The starting design is a nanobody (VHH) set against a bacterial response regulatory domain-containing protein. All structures and outcomes here come from computation, and none has been measured experimentally.

Target sequence: MPKVLLVEDDEMLHGMYTQKFKTQGYEVVSAYNGADGIKLAEAEHPDVILLDVIMPKMDGFVALKKLRKGSTTAKIPVILLTNLGQEEDVRKGRELGADDYFIKANHTPTEVVEKVKALLNK

Starting nanobody: EVKLVESGGGLVQPGGSLRLSCAASGRGYRIFAMGWYRQTPGKQRDLVAGIMNPGYLNYGDSVKGRFTISRDNTKNTVYLQMNSLKPEDTAVYYCAAIAFSYEYQSLEQYWGQGTQVTVSS

Numbering is sequential along each chain and follows no antibody scheme. In the nanobody's CDR1, F32 rests against target L13, K104 and A105, while R30 hydrogen-bonds to the target A105 backbone. Framework residues Y37 and L47 cover target M12, and CDR2 spans the helical surface around target G15, M16 and P109. CDR3 reaches target D10, L13 and A105, and its Q105 and L107 form main-chain hydrogen bonds with target G85 and N83, respectively.

Each trial is compared with the parent sequence, the best design up to that point.

## Trial 1: M52I

M52I in CDR2 leaves the modelled likelihood of binding about the same, so the parent sequence stays. Isoleucine meets target M16 and P109 as methionine does, suggesting that either hydrophobic shape suits this patch.

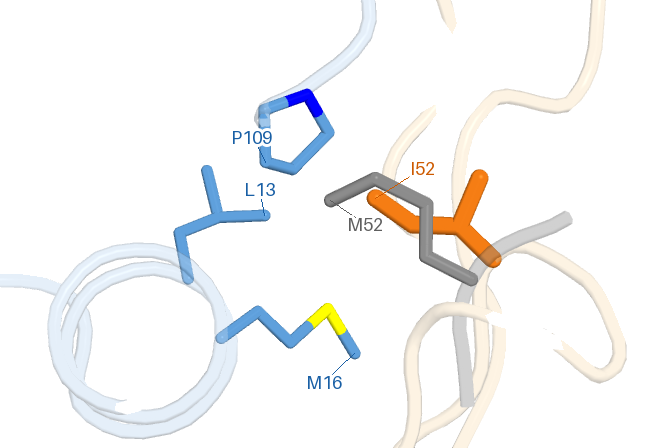
M52I near target L13, M16 and P109, with the old side chain gray, the new one orange and target residues blue. Dashes in these pictures mark polar contacts in a single prediction; the discussion ignores those that don't recur across predictions.

## Trial 2: R30M

With R30M in CDR1, the nanobody is less likely to bind, by the model. No reliable pose emerges, but methionine cannot supply arginine's side-chain hydrogen bond to the target A105 backbone, which may explain the drop.

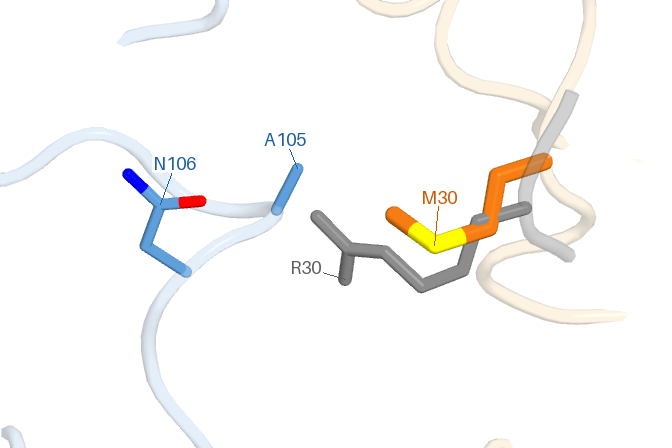
R30M beside target A105 and N106.

## Trial 3: M34W

The model rates M34W in CDR1 less likely to bind. M34 only grazes target M12, and the variant's placement is uncertain. This position usually faces the nanobody core, where tryptophan may disturb the fold.

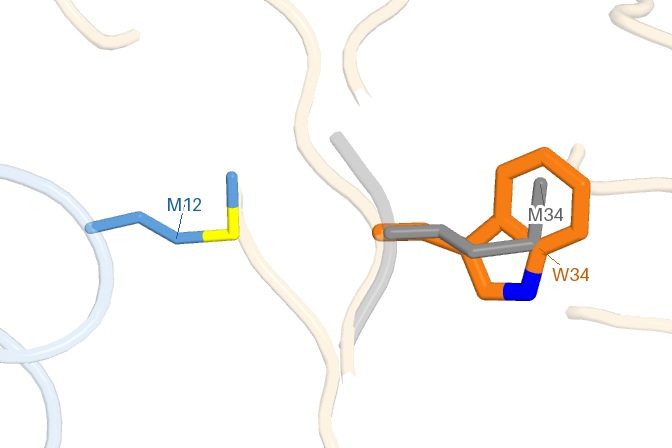
M34W with target M12.

## Trial 4: G35M

G35M in CDR1 makes predicted binding far less likely. Glycine lies just within reach of target M12, and the variant has no dependable pose. An added side chain plausibly crowds the space that target M12 occupies.

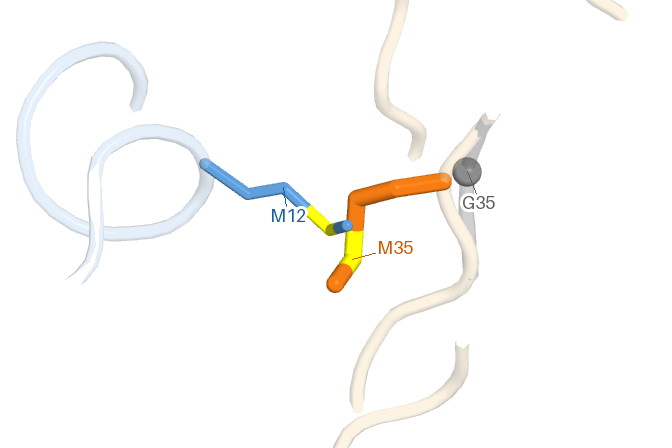
G35M laid onto the parent pose, near target M12.

## Trial 5: R30Y

R30Y lowers the modelled likelihood of binding, and the complex cannot be placed with confidence. Since neither tyrosine nor methionine matches arginine, its long, flexible hydrogen-bond donor seems suited to reaching the target A105 backbone.

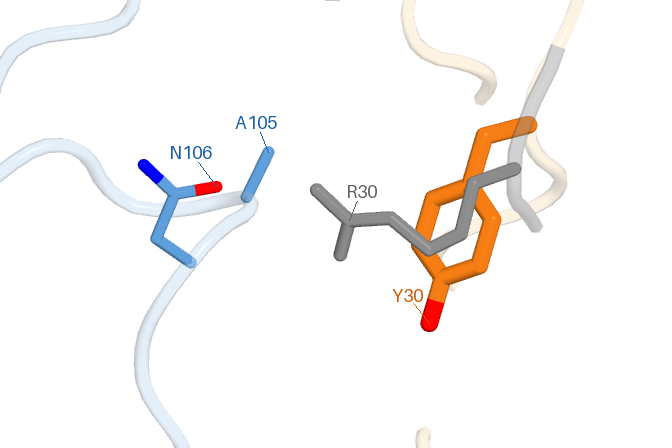
R30Y beside target A105 and N106.

## Trial 6: F100W

F100W in CDR3 is more likely to bind, by the model, and enters the parent sequence. Phenylalanine rests on target A105, whereas tryptophan also reaches target G85 and I103. The larger ring appears to bridge the target's loop, strand and helix. Elsewhere, binder N58 gains a hydrogen bond to the target M12 backbone.

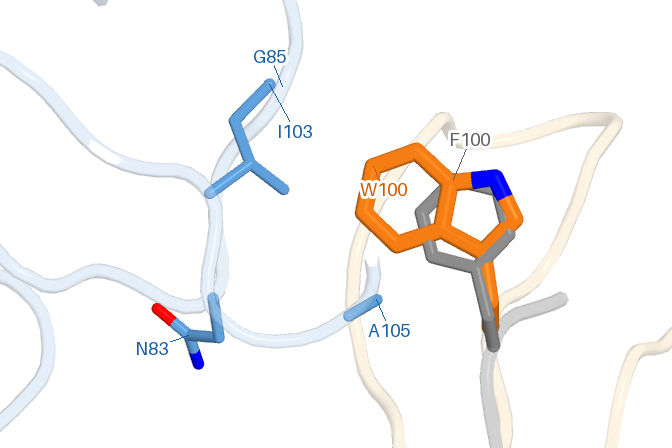
F100W among target N83, G85, I103 and A105.

## Trial 7: L57I

L57I in CDR2 is predicted to be about as likely to bind as the parent sequence and is not kept. Leucine brushes target M16 and Q19, and isoleucine only Q19, so neither side chain seems to contribute much.

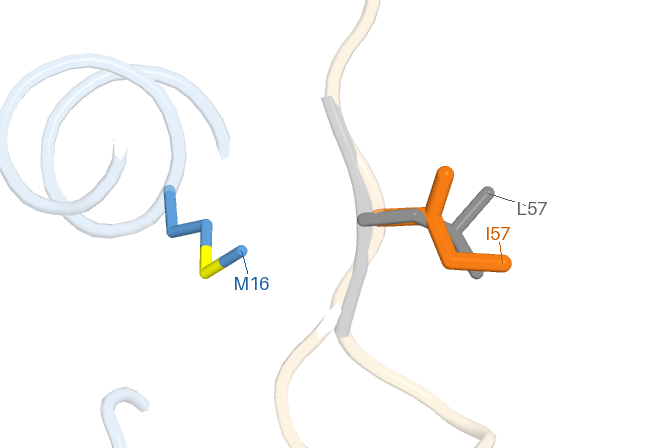
L57I near target M16.

## Trial 8: W100T

By the model, W100T is far less likely to bind. There is no trustworthy pose, but threonine is probably too short to cover target G85, I103 and A105 as tryptophan does.

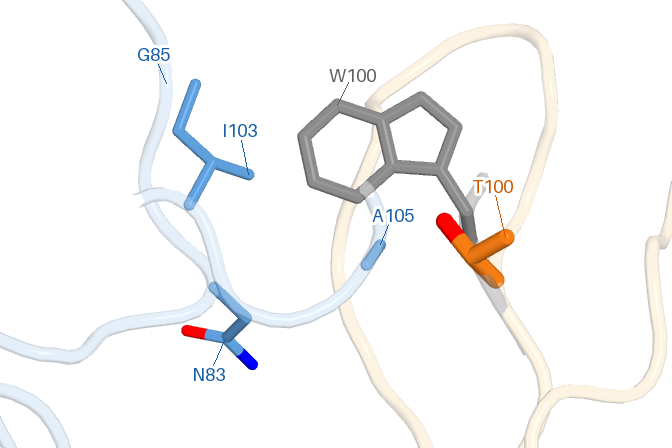
W100T among target N83, G85, I103 and A105.

## Trial 9: N58Q

N58Q in CDR2 makes binding less likely in the model. Glutamine keeps contact with target G15, leans on M12, and hydrogen-bonds to the target backbone at M16 instead of M12. Binder I98 also gains contact with target M12. These contacts do not readily explain the decline.

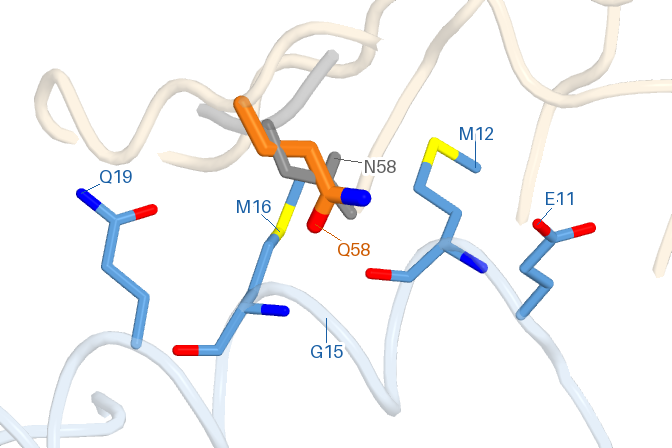
N58Q with target E11, M12, G15, M16 and Q19.

## Trial 10: I98P and L107M

Together, I98P and L107M in CDR3 leave the nanobody far less likely to bind, by the model. Proline keeps contact with target L13 and adds D10 and M12. Methionine, however, only skims target N83 and K104, losing leucine's close fit against them and A105, along with the main-chain bond to N83. The backbone bond from binder Y104 to target Q86 also disappears. CDR3 appears to loosen from the target loop, though either mutation could be responsible.

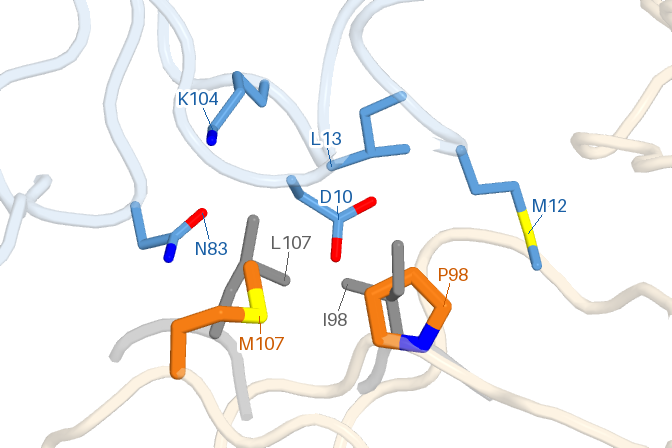
I98P and L107M near target D10, M12, L13, N83 and K104, with the old binder laid onto the new pose.

## Trial 11: G35I and Y104H

Pairing G35I in CDR1 with Y104H in CDR3 sharply reduces the predicted likelihood of binding. Without a reliable pose, the fate of the backbone bond from binder Y104 to target Q86 is unknown. Crowding near target M12 would agree with G35M, but the two effects cannot be separated.

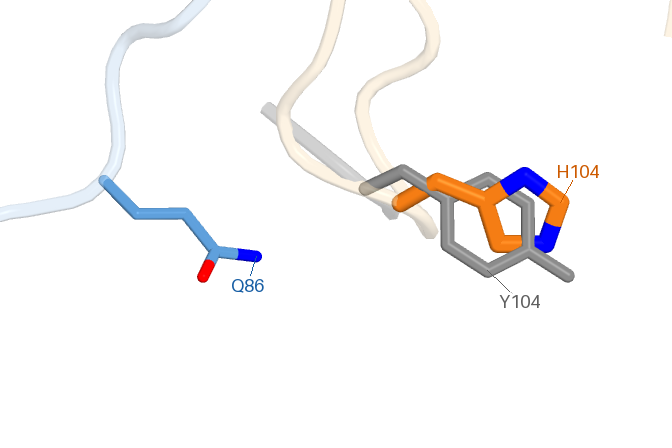
Y104H laid onto the parent pose, beside target Q86.

## Trial 12: A33W

The CDR1 mutation A33W is modelled as far less likely to bind. Alanine lightly touches target M12 and L13, and the variant's position is unresolved. There may be too little room here for tryptophan.

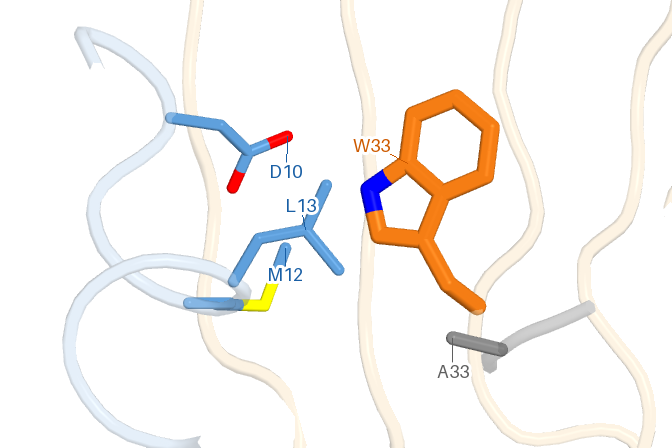
A33W near target D10, M12 and L13.

## Trial 13: S106R

S106R in CDR3 raises the modelled likelihood of binding and is carried forward. Serine scarcely reaches target N83 and L84, while arginine lies against L84. The gain may come from arginine's long aliphatic stem meeting the leucine, as no salt bridge appears.

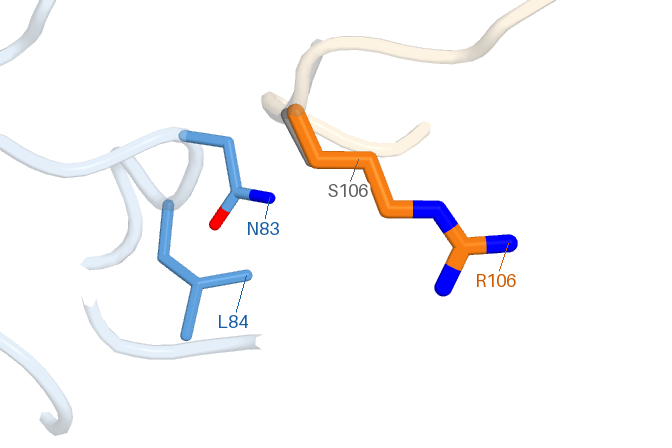
S106R beside target N83 and L84.

## Trial 14: P54E and N58V

With P54E and N58V in CDR2, the model finds binding more likely, and both join the parent sequence. Position 54 goes from grazing target T108 to having no persistent contact. Valine trades asparagine's hydrogen bond to the target M12 backbone for a nonpolar fit against M12, G15 and M16, and the backbone of binder L57 gains a bond to target Q19. Valine plausibly suits this methionine-rich helix, but neither mutation is tested alone.

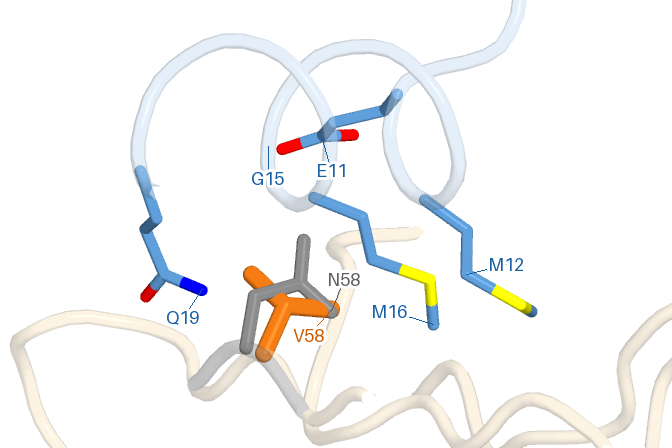
N58V with target E11, M12, G15, M16 and Q19.

## Trial 15: L57H and W100S

The combination of L57H and W100S is less likely to bind, by the model. Histidine preserves the backbone bond to target Q19, but serine gives up tryptophan's contacts with target G85, I103 and A105. Binder F32 loses target K104, and binder Y56 shifts from target T108 and T110 toward M16 and Q19. A cost from removing the ring would agree with W100T, although L57H may contribute.

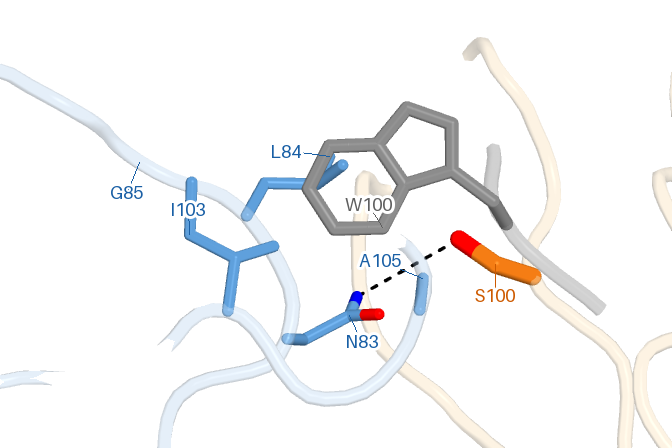
W100S among target N83, L84, G85, I103 and A105.

## Trial 16: W100F

Restoring phenylalanine through W100F makes predicted binding less likely. The smaller ring keeps target A105 but loses G85 and I103, and binder V58 loses target M12. This mirrors trial 6 and supports a role for tryptophan's wider reach.

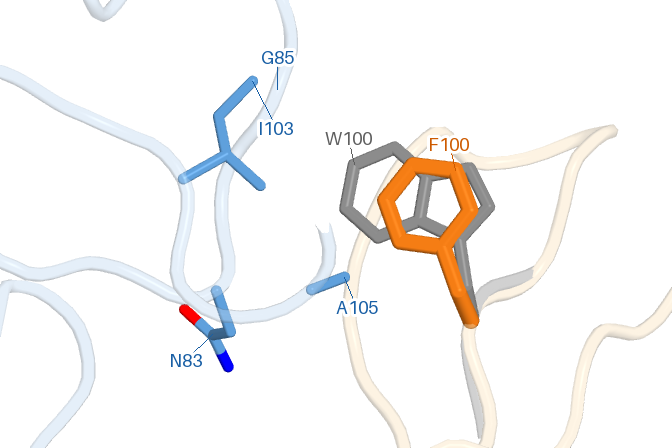
W100F among target N83, G85, I103 and A105.

## Trial 17: F32W and Y104F

F32W with Y104F gives a nanobody that the model considers less likely to bind. Binder position 32 still meets target L13, K104 and A105, and position 104 retains its backbone bond to target Q86. The unchanged contacts leave the result unexplained.

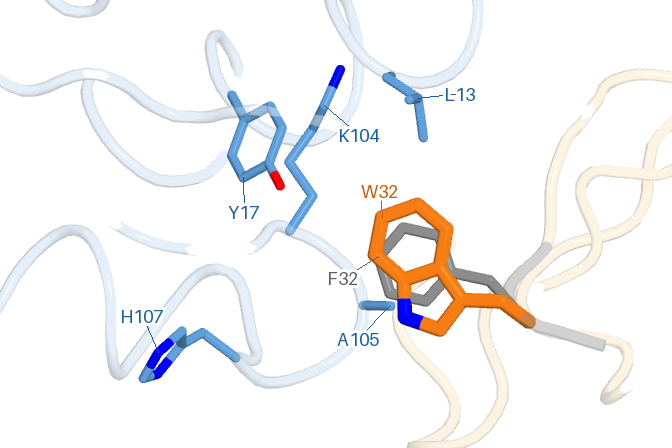
F32W near target L13, Y17, K104, A105 and H107.

## The final design

The best design is the trial 14 sequence, carrying P54E, N58V, F100W and S106R. By the model, it is far more likely to bind than the start, and its interface is predicted with confidence.

Final nanobody: EVKLVESGGGLVQPGGSLRLSCAASGRGYRIFAMGWYRQTPGKQRDLVAGIMNEGYLVYGDSVKGRFTISRDNTKNTVYLQMNSLKPEDTAVYYCAAIAWSYEYQRLEQYWGQGTQVTVSS

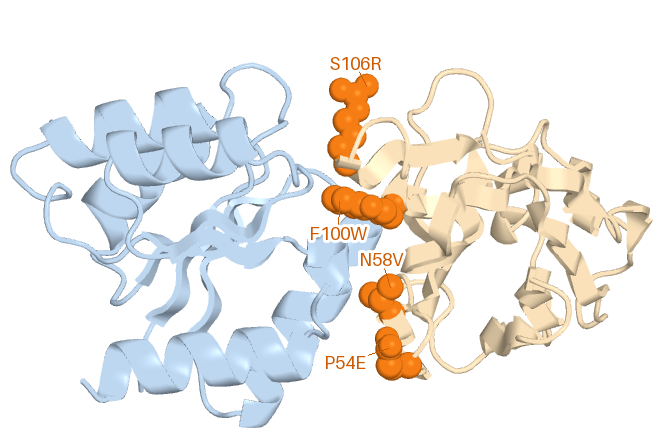
The final complex, with the target pale blue, the binder pale orange and side chains that differ from the start as orange spheres.

The predictions favor a broad aromatic ring at binder position 100, where tryptophan spans target G85, I103 and A105. They favor arginine at binder 30, hydrogen-bonding to target A105 and N106, and at binder 106, lying along target L84. Hydrophobic binder residues F32, Y37, L47, M52 and I98 cover the patch formed by target M12, L13 and M16, with isoleucine tolerated at 52. Binder V58 joins them, though it is supported only alongside E54.

Around this patch, the favored design keeps backbone hydrogen bonds from binder Y104, Q105 and L107 to target Q86, G85 and N83, and bonds from binder Y56, L57 and Q109 to target T110, Q19 and D10. On the binder, the predictions disfavor bulkier side chains at 33 to 35, smaller ones at 100, methionine or tyrosine at 30, glutamine at 58, and changes that separate CDR3 from the target loop.